Biochemist: The target is a STAS/SEC14 domain-containing protein from Hymenobacteraceae, with this sequence: MSQLTTAHATMSWREEDSVLIAKWCGAVFSRELKQIAQALLEKTQEFKLNKWFLHLEEMQDIDFQDENWLSTVWLENFLSLPIYKLALIPSQYLDNQMSIEQLIKVAQVMKPLEVQYFTEEQEALSWLNEKANTDPLAYFTQN

The starting design is a 66-residue minibinder: MSELELRRIRRRRRRQEIMDNVVEKAAKEYRRARDDSDDDDDDAEARARAAFLRAISSAIQLLYNL

The two are predicted to dock like this:
Amino acid sequence: MSQLTTAHATMSWREEDSVLIAKWCGAVFSRELKQIAQALLEKTQEFKLNKWFLHLEEMQDIDFQDENWLSTVWLENFLSLPIYKLALIPSQYLDNQMSIEQLIKVAQVMKPLEVQYFTEEQEALSWLNEKANTDPLAYFTQN
Amino acid sequence: MSELELRRIRRRRRRQEIMDNVVEKAAKEYRRARDDSDDDDDDAEARARAAFLRAISSAIQLLYNL
């Protein structure tokens, strides 16, 4: 498993599962946030990954300038990636979680993206690696 | 809960309501522009995407100033 570490976050990827895993390990401020956000794009492109797991429990509030950058410059680059599944453990900070949910809402307007929240990493990774859709509930909602 | 915290919560709710309205309107315009373009017109979809993101950025800037 290849890995990249910043001061308050770790990132790893599993090419065999086509998944990128990013975890916040402490408070992350604007410069480090941008560093992590750019690395997400770069590693996804480099290794042609198509699924993300984001562990955001320790992620602190995003200020408006960072929110604007993420929702415009960063998001435009994200849209070109082959990511179709996103699993999250939500931030424990309500304001930050609301900002993240807004970003996902904006992304889903322009990109078919399946998003789900979990409380534990193993559940998130299991869901990400499920085979293509034989979900009984999805079958019923198509009727 | 302090008065400052209550004002922060109300401001956030107002900002979220405004942003939801902007996203809904911009999404309708984006989907219309995408659906009206020829299938292989990459420039048209790129223009529609850029217009959508400009609308979002404008809303964030407005809300940043109150």

How does it sit?

Structural biologist: Its two helices lie against a helical face of the target. From the first, R8 and R12 form salt bridges with target D95, and D20 with target K105. Y30 and the second helix's F52, L53 and I56 cover target V106, V109 and M110, while I60 and Y64 lie toward target N68 and F64. All structures and binding changes here are computed, not measured.

Biochemist: Binder L53 packs against target E76 and M110. Is L53Q worse than the starting design, our reference?

Structural biologist: Yes, it is predicted to be worse, and no reliable pose emerges. A polar amide probably suits the greasy M110 less well than leucine does.

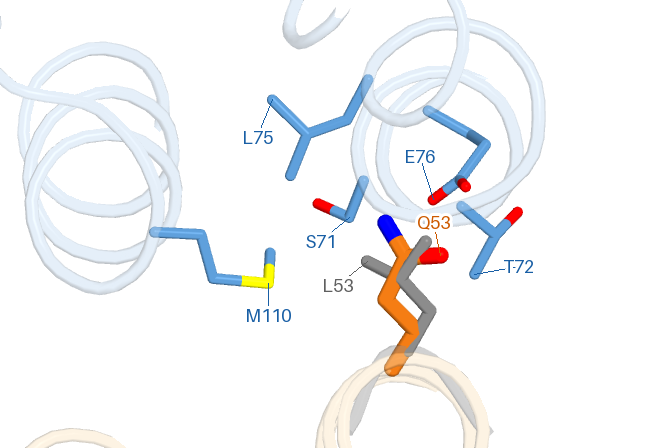
L53Q, with the old side chain in gray, the new in orange, and target residues including E76 and M110 in blue. Here and below, any dashes link polar atoms that lie close in one sampled model; a bond that most other predictions lack is treated as absent in the text.

Biochemist: With L53K at that same spot, would the binder hold on more firmly?

Structural biologist: No, less firmly by prediction, again without a trustworthy pose. Lysine could in principle pair with target E76, but partly burying a charge likely costs more.

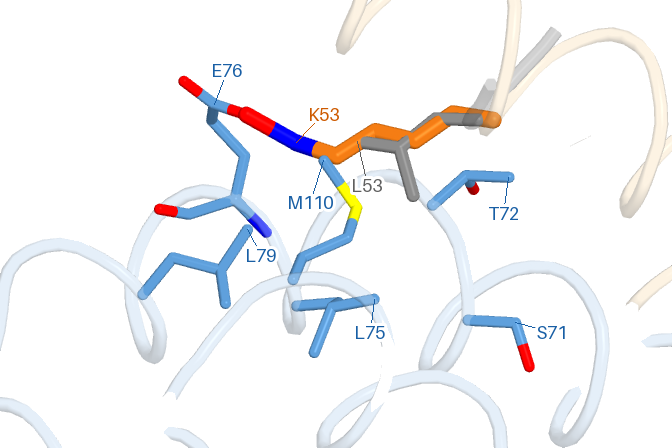
L53K near target E76, L79 and M110.

Biochemist: Imagine only R10L, where the first-helix arginine has no steady target contact. How would affinity compare?

Structural biologist: Predicted affinity is roughly unchanged. Leucine makes no lasting contact either, so the target presumably senses little difference.

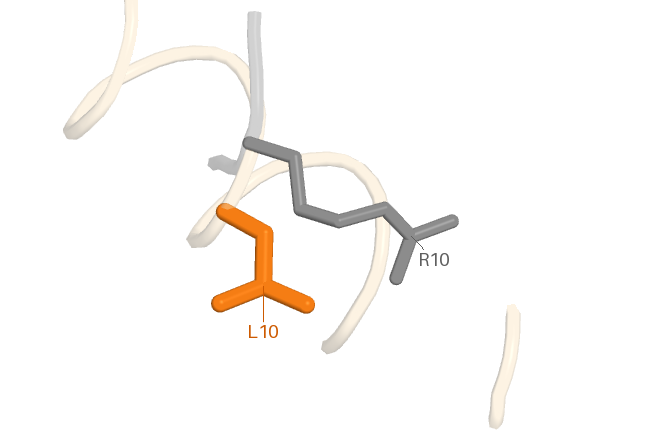
R10L, with no target residue close enough to draw.

Biochemist: Binder V23 grazes target Q102, V106 and V109, and F52 packs against V106, V109 and M110. S57 hydrogen-bonds to target N68, and Y64 rests on target F64. V23I/F52L/S57A/Y64F: good idea or bad?

Structural biologist: Neither; modelled binding holds steady. I23 packs against target Q102, K105 and V106, and binder L53 gains L75, but L52 keeps only M110. A57 loses the hydrogen bond, and the new phenylalanine still meets target F64. Gains and losses may cancel.

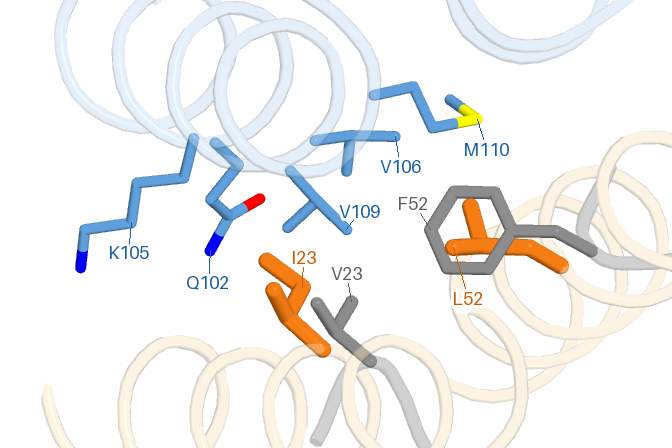
F52L and V23I beside target Q102, K105, V106, V109 and M110.

Biochemist: Back to the leucine on target E76 and M110. Is L53F an upgrade?

Structural biologist: No, a sideways move in the predictions. The ring keeps those neighbours and adds target L75 and L79, while binder I60 loses target E67. The site seems to accept a larger hydrophobe without rewarding it.

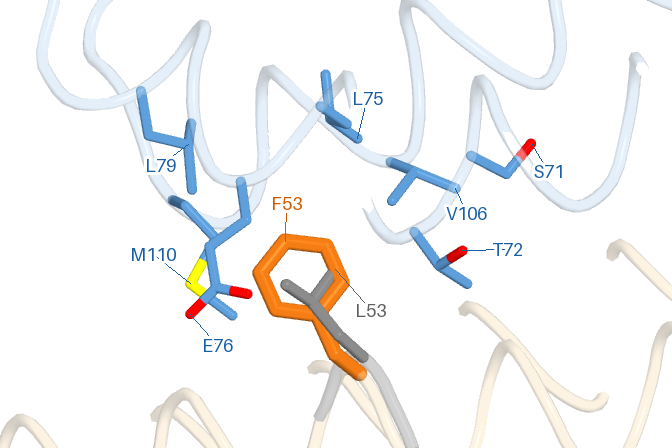
L53F among target L75, E76, L79 and M110.

Biochemist: S57D replaces the second-helix serine bonded to target N68. Is that mutant worse?

Structural biologist: Yes, predicted binding falls, and the placement becomes uncertain. Aspartate is costly to strip of water, and this stretch of the target is already acidic, which may explain it.

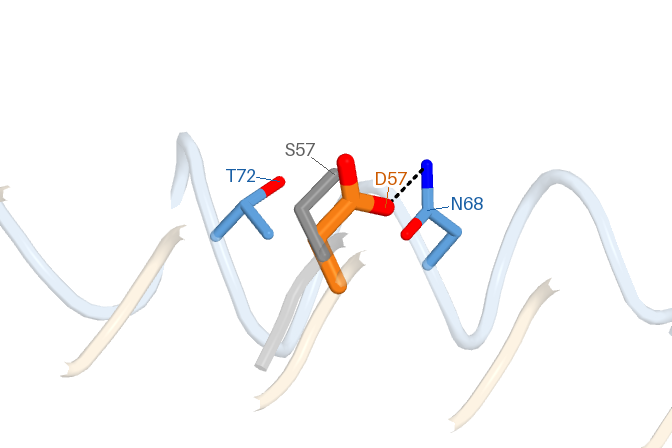
S57D near target N68 and T72.

Biochemist: Binder V22 and E29 have no steady contacts, F52 covers target V106, V109 and M110, and S57 bonds to N68. Would V22I/E29A/F52L/S57A grip more firmly?

Structural biologist: No, the computed grip is weaker, with no dependable pose. F52L and S57A were tolerated alongside V23I and Y64F, which perhaps compensated, but I cannot single out a culprit.

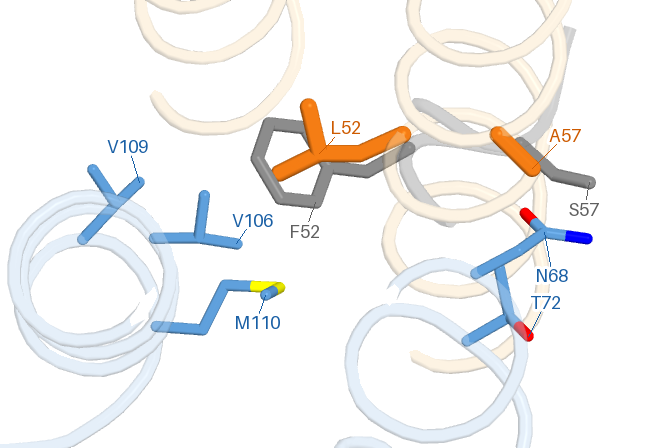
F52L and S57A with target N68, T72, V106, V109 and M110.

Biochemist: Picture A27G alone, in the first helix, where alanine packs against target V109. How does affinity compare?

Structural biologist: Predicted affinity is higher, so this becomes the reference. Glycine only brushes V109 and usually destabilizes helices, so the contacts don't explain the gain. Possibly losing the methyl lets the surfaces settle closer.

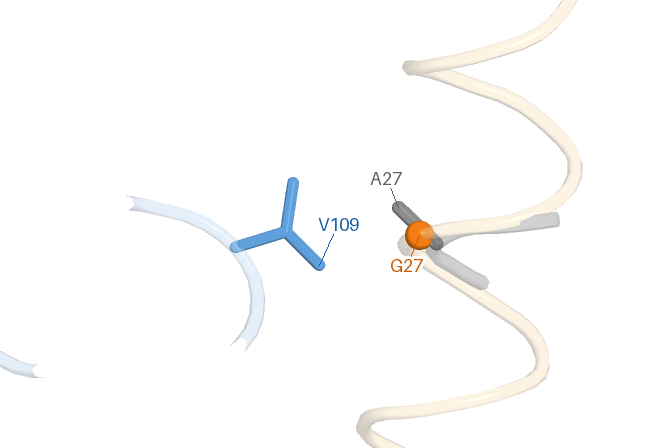
A27G opposite target V109.

Biochemist: And L53R, again replacing the leucine against target E76 and M110: good or bad?

Structural biologist: Bad; predicted binding drops sharply, and no convincing pose remains. With glutamine and lysine also losing and phenylalanine tolerated, I infer that this position needs a nonpolar side chain, despite the nearby glutamate.

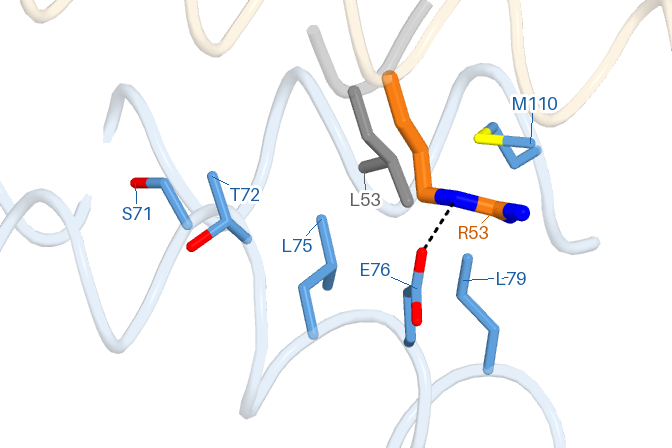
L53R near target E76, L79 and M110.

Biochemist: Binder Q61, in the second helix, leans on target F64. Is Q61F an upgrade?

Structural biologist: Yes, a predicted upgrade, and we carry it forward with A27G. Phenylalanine packs against both target F64 and N68, probably covering that aromatic patch better than an amide can.

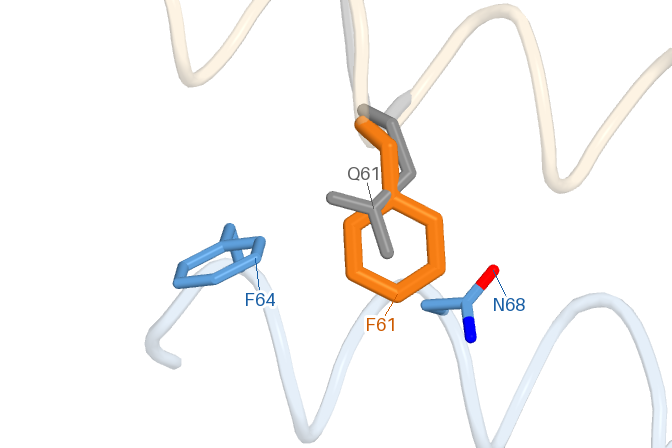
Q61F beside target F64 and N68.

Biochemist: Binder R13 has no persistent partner on the target. Is R13Q worse than the reference?

Structural biologist: No, it is computed to be equivalent. Glutamine finds no partner either, so that charge appears dispensable.

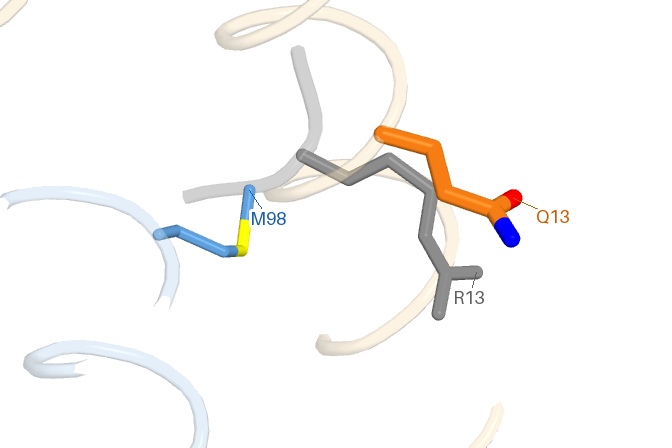
R13Q with target M98.

Biochemist: In the current reference, binder V23 just skims target K105, V106 and V109. Would V23I alone hold more firmly?

Structural biologist: Yes, far more firmly in the predictions, and it joins the reference. Isoleucine packs against K105 and V106, its extra carbon plausibly filling a gap. Elsewhere, binder R49 gains a salt bridge to target E76 as L53 loses that contact. The gain suggests V23I offset losses in its earlier combination, though the background differed.

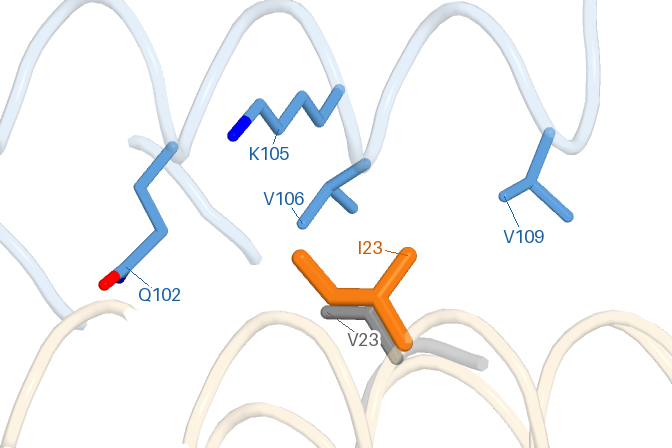
V23I facing target Q102, K105, V106 and V109.

Biochemist: Besides that salt bridge, R49 packs against target L79 and M110. Suppose the only change is R49S. What happens to affinity?

Structural biologist: It is expected to stay comparable. Serine loses the bridge and only grazes M110, and binder R12 loses a contact with target L94. Perhaps water competes so well for these charges that pairing them adds little. We keep R49.

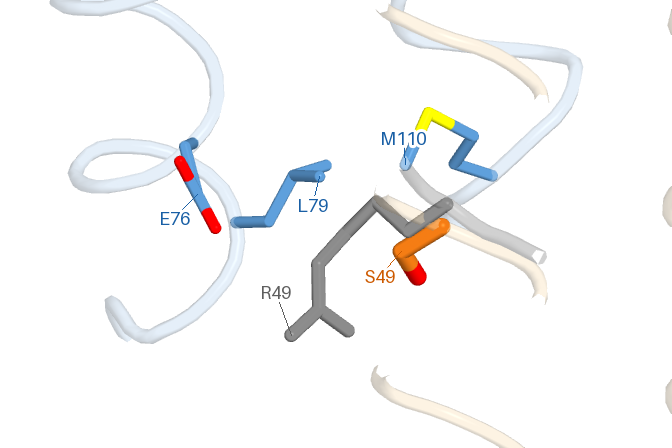
R49S with target E76, L79 and M110.

Biochemist: Binder E17, D36 and L63 have no steady contacts, while Y64 lies on target F64. E17I/D36E/L63T/Y64S: good idea or bad?

Structural biologist: Good; modelled affinity rises, and the whole set enters the reference. S64 still touches target F64, and the others remain out of contact. Binder R12 leaves target L94 and D95 and hydrogen-bonds to the M98 backbone, while R15 gains a salt bridge with target E67. That rearrangement may help, but no single mutation can take the credit.

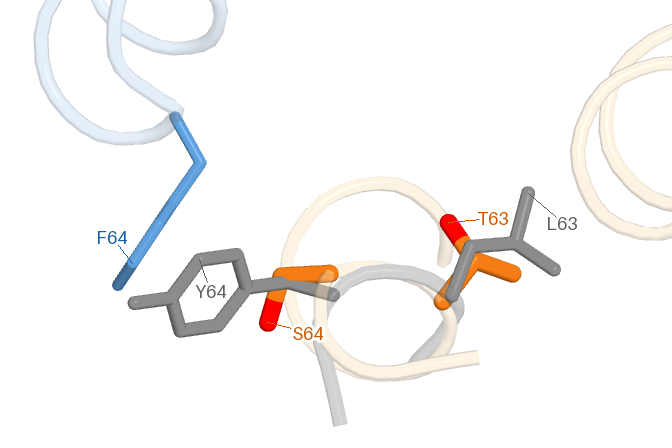
Y64S and L63T with target F64.

Biochemist: Binder F52 still sits on target V106, V109 and M110. Is F52H an upgrade?

Structural biologist: No, a large predicted downgrade, with no credible pose. Histidine keeps a ring, but a smaller, polar one that likely fits this hydrophobic patch poorly.

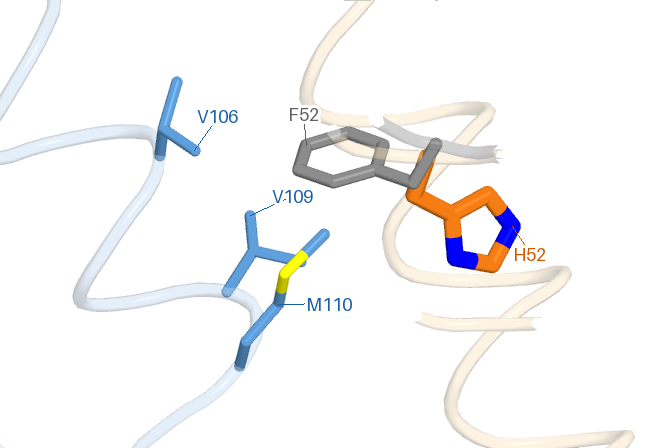
F52H against target V106, V109 and M110.

Biochemist: R15Y replaces the first-helix arginine paired with target E67. Is it worse?

Structural biologist: Yes, the prediction is worse. Tyrosine hydrogen-bonds to target E67 and Q102. Binder R12 takes over the E67 salt bridge and regains D95, but gives up the M98 backbone. Binder I60 also loses target E67, and F61 loses F64. The new bonds apparently don't repay that disruption.

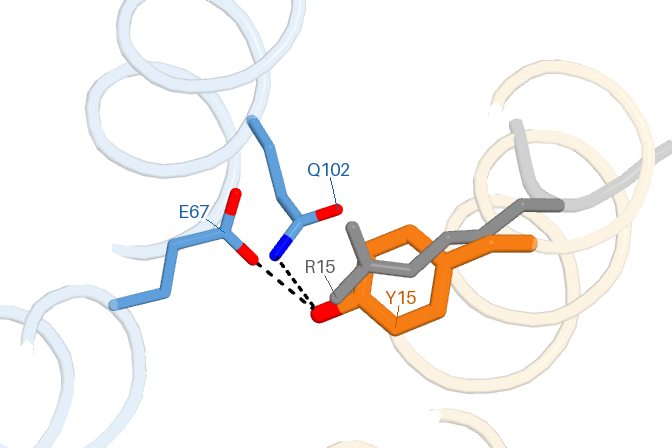
R15Y with target E67 and Q102.

Biochemist: Which design comes out best overall?

Structural biologist: The one carrying E17I/V23I/A27G/D36E/Q61F/L63T/Y64S. It is predicted to bind far better than the start, with a confidently modelled interface. Its sequence is: MSELELRRIRRRRRRQIIMDNVIEKAGKEYRRARDESDDDDDDAEARARAAFLRAISSAIFLTSNL

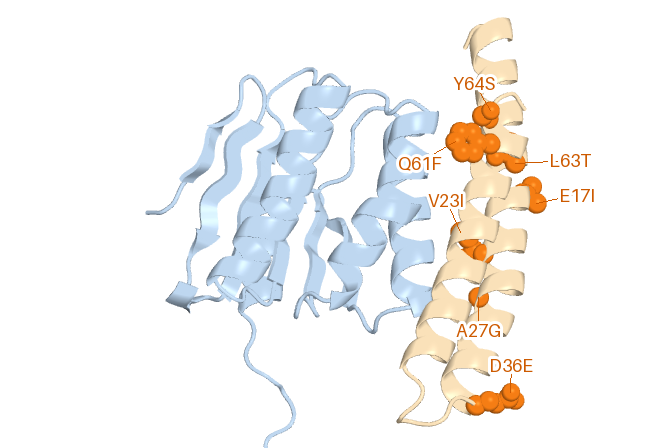
The final complex, with the target in pale blue, the binder in pale orange and side chains differing from the start as orange spheres.

Biochemist: So what does this target want from a binder?

Structural biologist: The predictions favor hydrophobic cover over target V106, V109 and M110: isoleucine at binder position 23, phenylalanine at 52, and leucine or phenylalanine at 53. Binder Y30 and I56 also pack there, though neither was varied. They favor glycine over alanine at 27, phenylalanine at 61 against target F64, and keeping serine at 57 beside target N68 and arginine at 15 opposite target E67. Binder positions 10, 13 and 49 tolerate the replacements tried. The changes to avoid, by these predictions, are polar or charged side chains at 53, histidine at 52, aspartate at 57 and tyrosine at 15.